Side-chain changes in a nanobody against a Burkholderia NADPH-dependent oxidoreductase

Target oxidoreductase: MLKALIVSGSHRAQSQSGRVAKTLCQHFLPAHFSSITIHDLSEMDLPFWDEAVWDDASPWDAKLERVRRDQREADALIFVCPEWNGMAPPRLKNYFLFGDTGSLEDKPALIVAISAGVGGAYVVSELRSSGYKNTKLCYIPEHVIIRDVENSLTTAPQFAGDPIAERCRYAIRKLARYADALSEVRSQGSEPGAYPYGM

Starting nanobody: QVQLQESGGGLVQPGGSLRLSCAASGFTFSDYAMSWVRQAPGEGREWVSTISWDGRDTYYADSVEGRFTIARDNVKNTLYLLMDSLKSDDTAVYYCARQVITPDSVTLGYWGQGTQVTVSS

A model of the two together, with the target as the first chain:
């Protein structure tokens, strides 16, 4: 029984990231994942990282524990990530700082980049090159870039034969297969903890 | 208003077959994935099967895979569960369910009244 965690990377209310995340949750993820948890970064009001977020009695304690618990329970992750000025959103970059040891380790992740125009490729490259070191997250070799996002994936009857919808179906099927395989990696028990941090 | 009405339950001998139906109304049926969930006496609810909105993808619990088949007819707004090789462990009330997307998760938020399946040795 596979569990997915989908993260909508925009801090803006009523974002295209939020809409795309909900579309994936309604039409694509249920075929493969029996439990789907949503982290909408526009709603979670996570603090900007500094050392104080680890203090006891912090007003963020429940939010940080939710982030860590939901990551630990997930078998797969989906990041819906707008490209702003060729970069991932600041709130998404900040999100990667709040996991605890092992919460994302050996878990597959799918990047769904979105652009109002013709962009999206830079954010894919940025995410694949960062945020994995101490998380030990495993981005799968597929990703999706949804260009002209306001006019894509808007109404379910229009998904039939649509190249982006078929790409999403394919990528999420592949994500689920990696989730099965990597759950076996995690179930084999840990190596002794000689290397808790990445290089 | 979302309405889901199950039918087709009954008493059957081990190894027998049943076909459950769920008539849906009050929403655009073809926009949603649909699920079957069962509850045995004194047990919690157990997810059984899910079918995608367009019927192209199906997913089954390990306990029923190979024996049960989920299907949908988007013209008739009807969900089906074809149950073969029934076992006493399959005795339960069977519900059809539709997802609800909340800010935090996707859950099964709309349920029918259920139909009883009894597999009697």
């Amino acid at each position: 029984m596979l569990k997915a965690l989908i993260v909508s990377g925009s801090h803006r209310a009523q974002s295209q990231s939020g809409r795309v995340a909900k579309t994936l949750c309604q039409h694509f993820l249920p075929a493969h994942f029996s439990s789907i948890t949503i982290h909408d970064l526009s709603e979670m009001d996570l603090p900007f990282w500094d050392e104080a977020v680890w203090d006891d009695a912090s007003p963020w304690d429940a939010k940080l524990e939710r982030v860590r618990r939901d990551q630990r329970e997930a078998d797969a992750l989906i990041f819906v990530c707008p490209e702003w000025n060729g970069m991932a959103p600041p709130r998404l970059k900040n999100y990667f700082l709040f996991g605890d040891t092992g919460s994302l380790e050996d878990k597959p992740a799918l990047i769904v980049a979105i652009s109002a125009g013709v962009g999206g490729a830079y954010v894919v490259s940025e995410l694949r090159s960062s945020g994995y070191k101490n998380t030990k997250l495993c981005y799968i070799p597929e990703h999706v870039i949804i260009r002209d996002v306001e006019n894509s994936l808007t109404t379910a009857p229009q998904f039939a034969g649509d190249p982006i919808a078929e790409r999403c179906r394919y990528a999420i099927r592949k994500l689920a297969r990696y989730a099965d395989a990597l759950s076996e990696v995690r179930s084999q028990g840990s190596e002794p903890g000689a290397y808790p941090y990445g290089m | 208003q979302v309405q889901l009405q199950e039918s087709g339950g009954g008493l059957v001998q081990p190894g027998g077959s049943l076909r459950l139906s769920c008539a849906a109304s009050g929403f655009t049926f073809s926009d949603y994935a649909m699920s079957w969930v069962r509850q045995a006496p004194g047990e919690g609810r157990e997810w059984v099967s899910t079918i995608s909105w367009d019927g192209r993808d199906t997913y089954y619990a390990d306990s029923v895979e190979g024996r049960f088949t989920i299907a949908r007819d988007n013209v008739k707004n009807t969900l089906y569960l074809l149950m073969d090789s029934l076992k006493s462990d399959d005795t339960a009330v069977y519900y059809c369910a539709r997802q609800v997307i909340t800010p935090d998760s996707v859950t099964l938020g709309y349920w029918g009244q259920g139909t009883q399946v009894t597999v009697s040795s």

The site combines helices, a loop and a strand of the target. The binder's CDR1 lies against target Gln26 and Pro30, its CDR2 meets His27 and a charged patch of Glu166, Arg169 and Arg173, and its CDR3 pairs backbone to backbone with Ile36 and Ile38. Residues are numbered sequentially along each chain, not by an antibody convention.

Every structure and effect on binding here is computed, not measured. Each candidate is made from, and compared with, the parent, meaning the best design so far.

Q: What happens with aspartate in place of Tyr32, arginine in place of Ser52 and glutamate in place of Asp104? Binder Tyr32 rests on target Gln26, Ser52 grazes target Ala31, and Asp104 bonds with the backbone of target Ile38 and salt-bridges target Arg66.

A: Computed binding goes down sharply. No reliable pose emerges, so contacts cannot show which change is responsible.

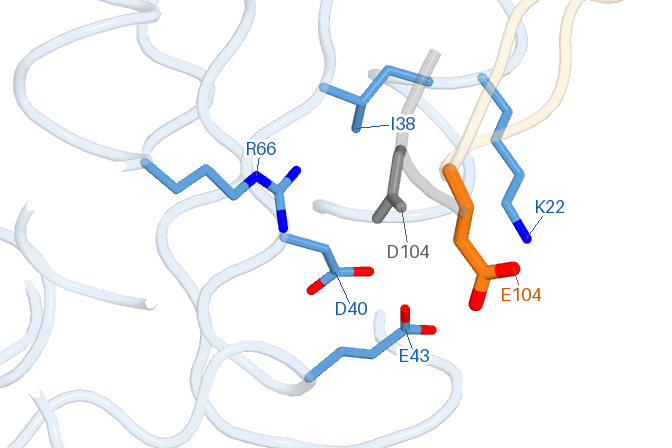
Glutamate in place of Asp104, overlaid on the parent's pose near target Ile38 and Arg66, with the old side chain gray, the new one orange and target residues blue. The close-ups each come from a single predicted structure, whose polar contacts are dashed; the text follows the consensus of the predictions, so the two can differ.

Q: Pro103 in CDR3 only brushes target Ile38 and Glu43. What does arginine in its place do?

A: The modelled interaction gets much stronger, and this candidate becomes the parent. Arg103 lies against target Glu43, and binder Ile101 gains contact with target Cys25. A long, positive side chain probably suits this acidic neighbour, and removing proline may also let the loop settle differently.

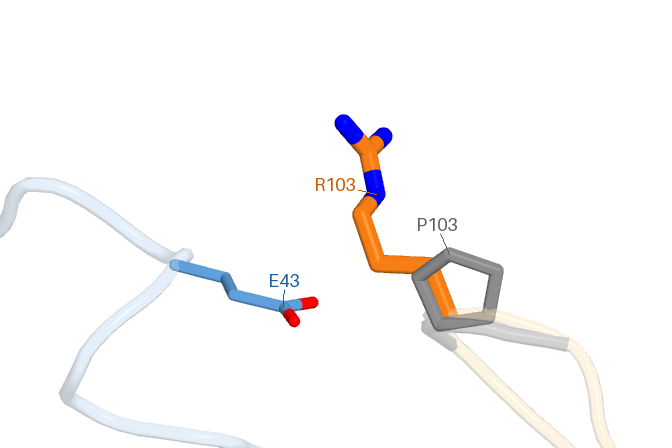
Arginine in place of Pro103, beside target Glu43.

Q: How does aspartate in place of Thr50 fare, given that this CDR2 threonine sits against target Pro30?

A: It is predicted to be highly deleterious, and the binder can no longer be placed with confidence. A plausible reason is the cost of burying a charge against a nonpolar proline ring.

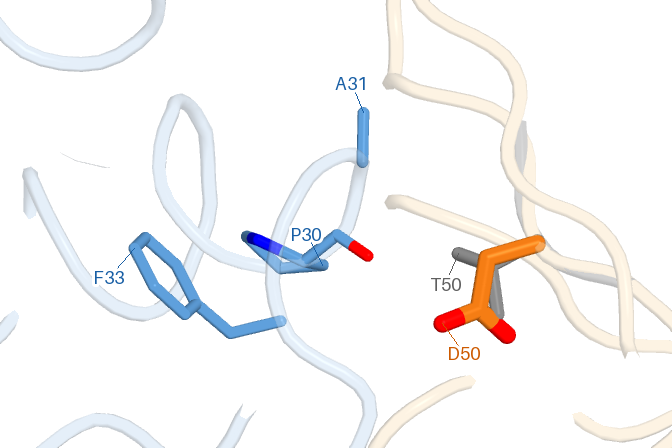
Aspartate in place of Thr50, overlaid on the parent's pose near target Pro30, Ala31 and Phe33.

Q: Tyr32 in CDR1 leans on target Gln26. What follows from glutamate in its place?

A: Predicted affinity is lower. Glu32 hydrogen-bonds to Gln26, but binder Asp31 loses its backbone bond to that residue and now touches target Ala156 and Pro157, while binder Trp53 loses Ala156. The new bond apparently does not repay the lost aromatic packing and the disturbed neighbours.

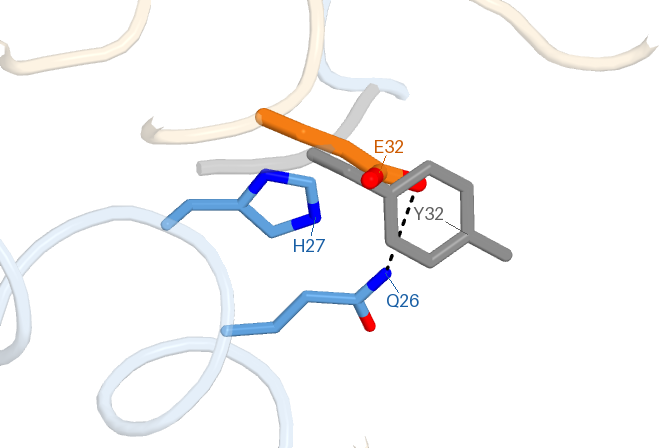
Glutamate in place of Tyr32, with target Gln26 and His27.

Q: What about asparagine in place of Asp54, serine in place of Arg56 and lysine in place of Val106? In CDR2, Asp54 salt-bridges target Arg169 and Arg56 salt-bridges target Glu166. In CDR3, Val106 nestles against target Cys25 and Ile36, pairing with the latter's backbone.

A: Together they are expected to hurt badly, and the pose is uncertain. Removing salt bridges and putting a charge on a nonpolar patch could both contribute.

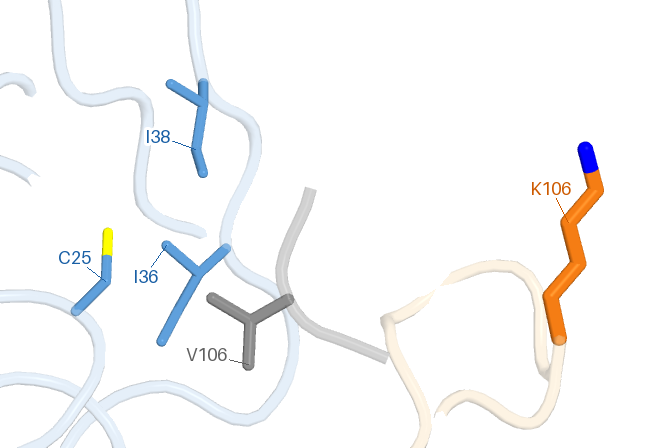
Lysine in place of Val106, overlaid on the parent's pose near target Cys25, Ile36 and Ile38.

Q: Binder Asp31 makes backbone hydrogen bonds to target Gln26 and His27, Tyr32 touches Gln26, and Asp54 pairs with target Arg169. What is the effect of glutamate in place of Asp31, asparagine in place of Tyr32 and serine in place of Asp54?

A: The modelled interaction gets far weaker, with no dependable pose. Losing the aromatic ring or the salt bridge may matter, but the effects cannot be separated.

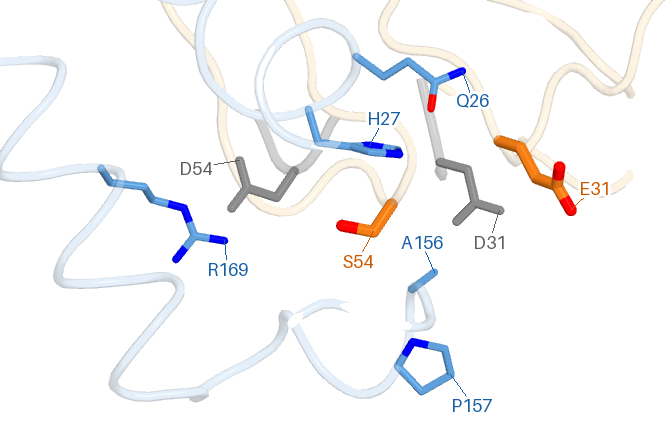
Glutamate in place of Asp31 and serine in place of Asp54, with target Gln26, His27 and Arg169.

Q: What does histidine in place of Arg103 do, where the arginine lies against target Glu43?

A: Computed binding drops steeply. His103 only skims target Ile38 and Glu43. Binder Asp104 loses its salt bridge to target Arg66, and binder Thr50 and Tyr59 lose their packing on target Pro30 and Ala31. Shorter and mostly uncharged, histidine seems to lack what arginine offers, so removing proline is unlikely to explain the earlier gain by itself.

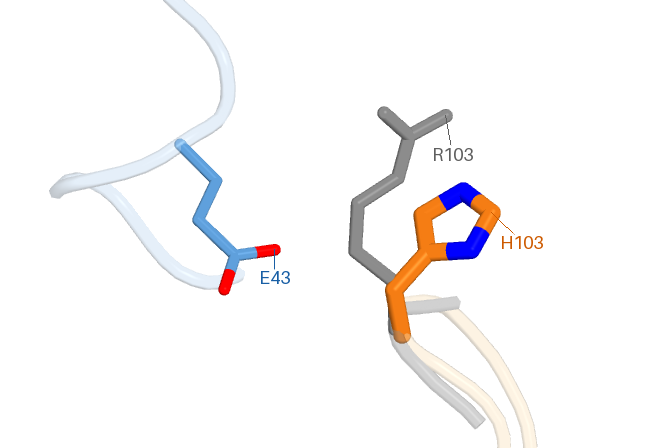
Histidine in place of Arg103, beside target Glu43.

Q: Ser105 in CDR3 lightly touches the target strand at Ile36, Thr37 and Ile38. How does arginine in its place fare?

A: It is predicted to be beneficial and joins Arg103 in the parent. Arg105 still only grazes the strand, now including target Ser35, and binder Arg56 comes near the like charge of target Arg173. These contacts do not explain the gain.

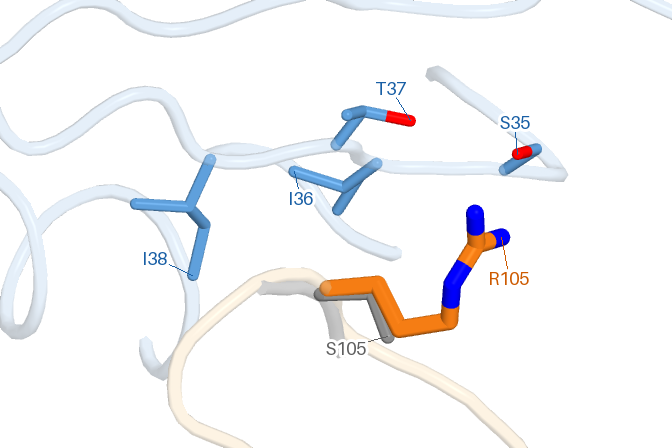
Arginine in place of Ser105, along target Ser35 to Ile38.

Q: What comes of valine in place of Ile101, a CDR3 residue that rests on target Cys25 and Gln26?

A: Predicted affinity is lower, so the parent keeps isoleucine. Val101 retains both contacts and adds target Lys22, while binder Asp57 and Gln99 gain packing on target Arg169 and Pro30, respectively. Nothing here accounts for the loss, and more contacts need not mean a better fit.

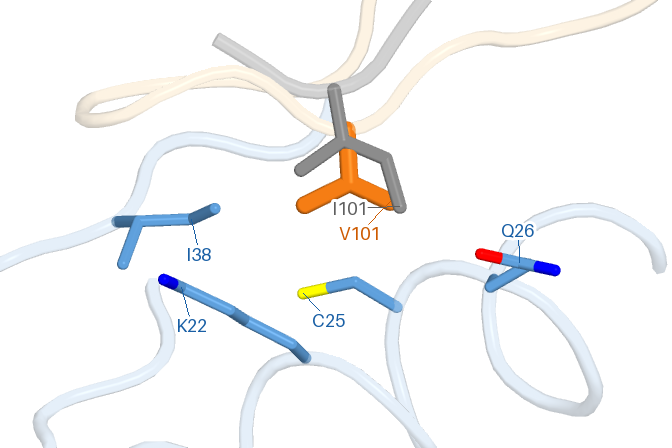
Valine in place of Ile101, with target Lys22, Cys25 and Gln26.

Q: Ile51 in CDR2 has only marginal contact with target Ala31. What happens with proline in its place?

A: The change is expected to hurt. Pro51 is just as marginal, but binder Trp53 and Tyr59 lose their hydrogen bonds to the target backbone at His27 and Leu2. Proline restricts its own backbone and lacks an amide hydrogen, so it may distort the segment that positions them.

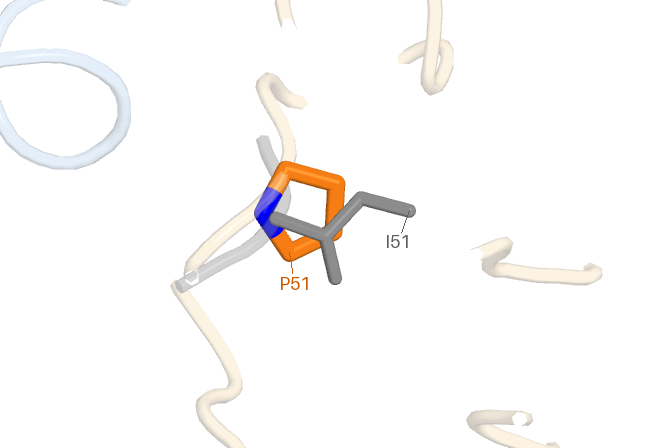
Proline in place of Ile51, with no target residue near enough to draw.

Q: What results from glutamine in place of Asp57, histidine in place of Tyr59 and threonine in place of Ile101? Asp57 touches target His32 and salt-bridges target Arg169 and Arg173. Tyr59 bonds to the backbone of target Leu2 and covers target Ala31 to Phe33, and Ile101 meets target Cys25 and Gln26.

A: Computed binding falls a long way. Gln57 hydrogen-bonds to His32 and touches Ala31 and Arg169, but the salt bridges are gone. His59 loses the Leu2 bond, and both it and Thr101 make only glancing contact. Any of these losses could contribute.

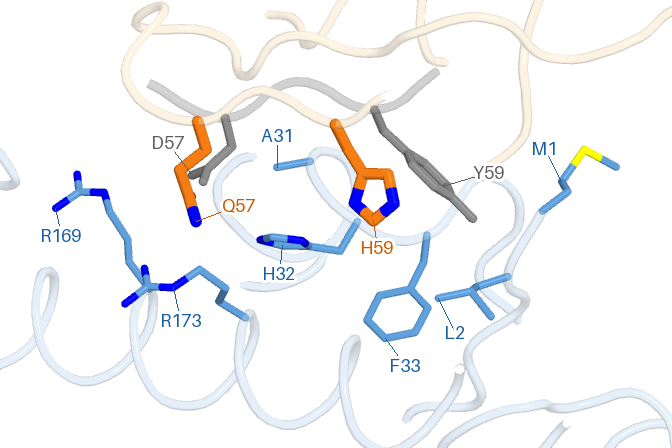
Glutamine in place of Asp57 and histidine in place of Tyr59, with target Leu2, His32, Arg169 and Arg173.

Q: Thr102 in CDR3 just reaches target Ile38. What does tryptophan in its place do?

A: It is predicted to be strongly deleterious, and no trustworthy pose is found. The bulky ring may disrupt the shape of the loop, though there are no contacts to confirm this.

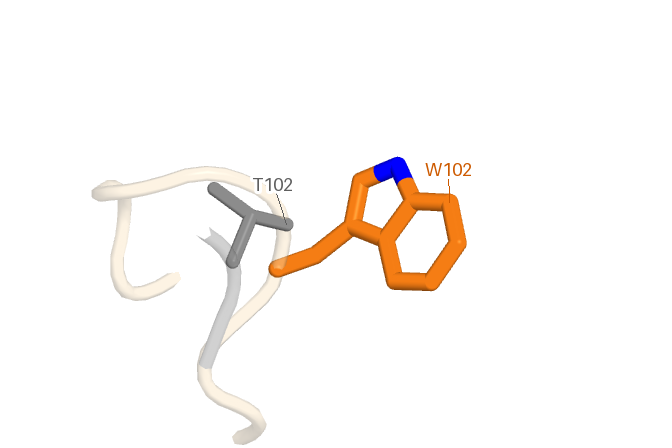
Tryptophan in place of Thr102, with no target residue near enough to draw.

Q: How does the binder respond to threonine in place of Tyr32, aspartate in place of Arg56 and tyrosine in place of Arg103? Tyr32 touches target Gln26, and Arg103 touches target Glu43. Arg56 pairs with target Glu166 but sits near the like charges of target Arg169 and Arg173.

A: Predicted affinity is much lower, and the pose is unresolved. Any relief of repulsion at position 56 may be outweighed by losing the Glu166 pairing or by the other changes.

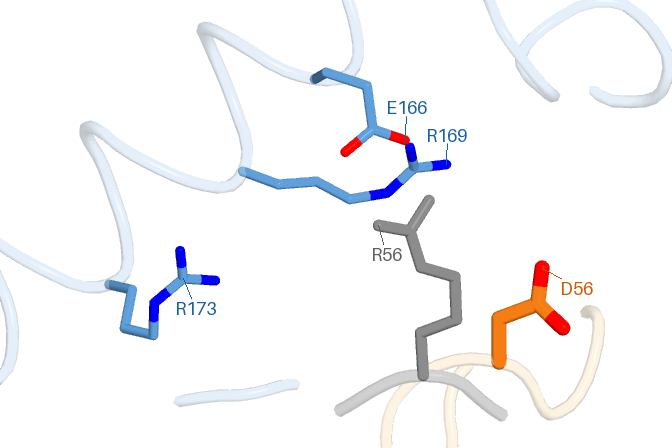
Aspartate in place of Arg56, with target Glu166, Arg169 and Arg173.

Q: What about leucine in place of Asp31, tyrosine in place of Asp57 and leucine in place of Ile101? Asp31 has a backbone hydrogen bond to target Gln26, Asp57 pairs with target Arg169 and Arg173, and Ile101 lies on target Cys25 and Gln26.

A: The modelled interaction weakens greatly, leaving no convincing placement. Loss of the Asp57 charge is a reasonable suspect, but no candidate tests it alone.

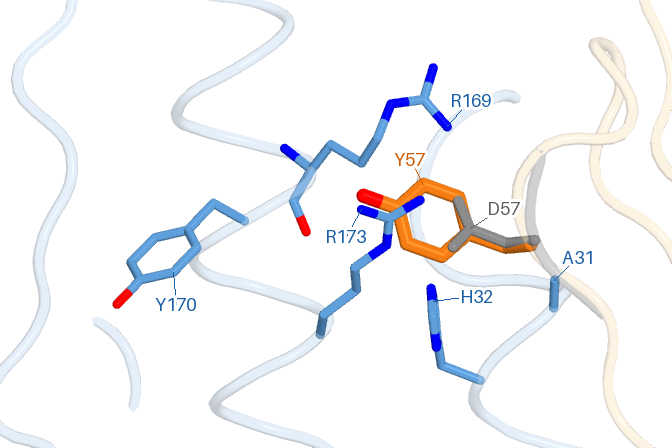
Tyrosine in place of Asp57, overlaid on the parent's pose near target His32, Arg169 and Arg173.

Q: Binder Asp31 bonds to target Gln26, Arg103 meets target Glu43, and Val106 fits against target Cys25 and Ile36. What follows from histidine in place of Asp31, asparagine in place of Arg103 and tryptophan in place of Val106?

A: This set is expected to hurt severely, and it yields no reliable pose. Tryptophan might crowd the paired strands, and asparagine lacks arginine's reach and charge, but neither effect is isolated.

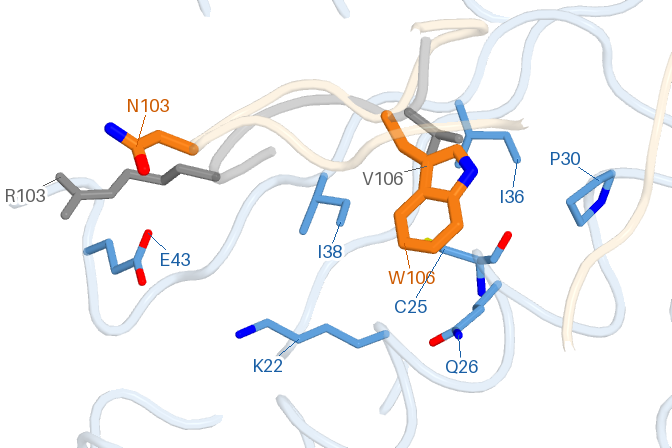
Tryptophan in place of Val106 and asparagine in place of Arg103, with target Cys25, Ile36 and Glu43.

Q: What is the effect of alanine in place of Ser52, isoleucine in place of Gln99 and valine in place of Ile101? Ser52 grazes target Ala31, Gln99 in CDR3 now only skims target Cys25, Gln26 and Pro30, and Ile101 rests on Cys25 and Gln26.

A: Computed binding goes up, and all three changes pass into the parent. Ala52 remains peripheral, Ile99 presses against Gln26, and Val101 adds target Lys22. Valine alone is predicted to be deleterious in the same parent, so the gain presumably depends on one or both of its companions. Closer nonpolar packing by Ile99 is one possibility.

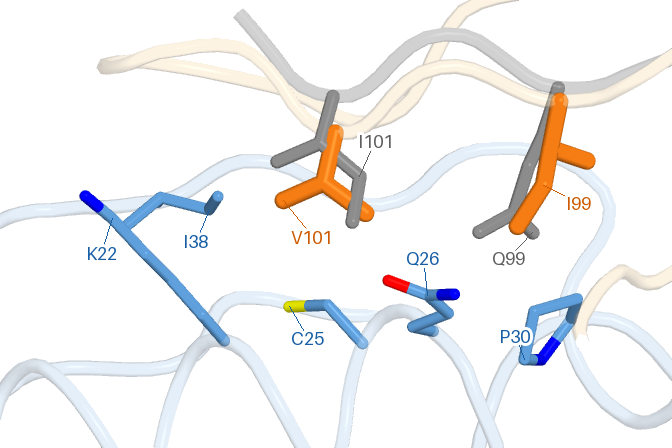
Valine in place of Ile101 and isoleucine in place of Gln99, with target Lys22, Cys25 and Gln26.

Q: In this parent, Asp104 pairs with the backbone of target Ile38 and no longer salt-bridges target Arg66. What does glutamate in its place do?

A: It is predicted to be neutral, and the parent stays. Glu104 keeps the backbone bond and reaches Arg66, packing against it and forming a salt bridge. That pairing may only just repay the cost of shedding water and ordering a longer side chain.

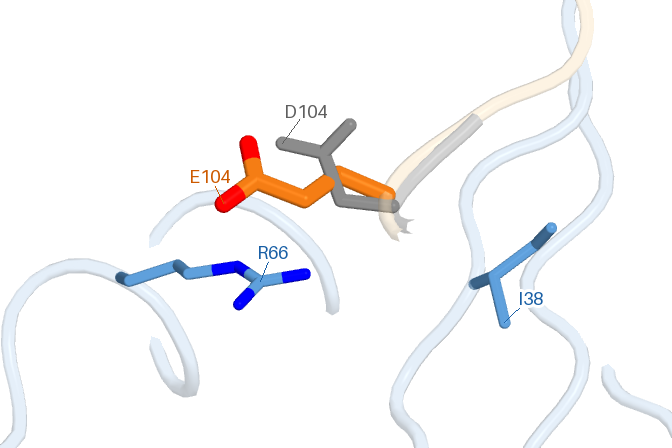
Glutamate in place of Asp104, with target Ile38 and Arg66.

The best design overall carries Ala52, Ile99, Val101, Arg103 and Arg105. Its predicted affinity is far higher than the starting nanobody's, and its confidently modelled interface includes a salt bridge from Arg103 to target Glu43.

Final nanobody: QVQLQESGGGLVQPGGSLRLSCAASGFTFSDYAMSWVRQAPGEGREWVSTIAWDGRDTYYADSVEGRFTIARDNVKNTLYLLMDSLKSDDTAVYYCARIVVTRDRVTLGYWGQGTQVTVSS

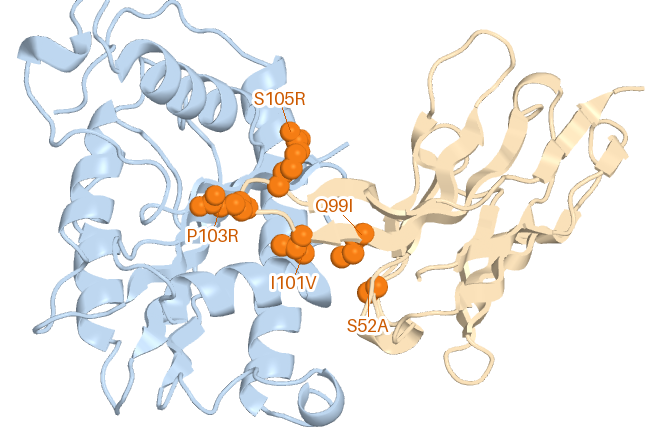
The whole final complex, with the target pale blue, the binder pale orange and the side chains that differ from the start as orange spheres.

Against this target, the predictions favor a CDR3 that pairs with the target strand through the backbones of positions 104 and 106, with either acidic residue at 104 and a compact, nonpolar valine at 106. Arginine at 103, facing target Glu43, gives the clearest predicted gain, and arginine at 105 is favored for less obvious reasons. Isoleucine at 99 and valine at 101, against the target helix, are supported only as a set with alanine at 52.

Elsewhere, the predictions favor keeping aromatic Tyr32 on target Gln26 and small, uncharged Thr50 on target Pro30. Binder Trp53 and Tyr59 supply ring packing and hydrogen bonds to the target backbone, while Asp54, Arg56 and Asp57 pair with the target's charged patch. The evidence for these five is less direct, since Trp53 is never varied and the rest change only in groups.

The predictions disfavor an acid at 32 or 50, proline at 51, tryptophan at 102 and histidine at 103. They also suggest judging a change by its effect on the whole interface, because a new hydrogen bond or salt bridge does not by itself raise computed binding.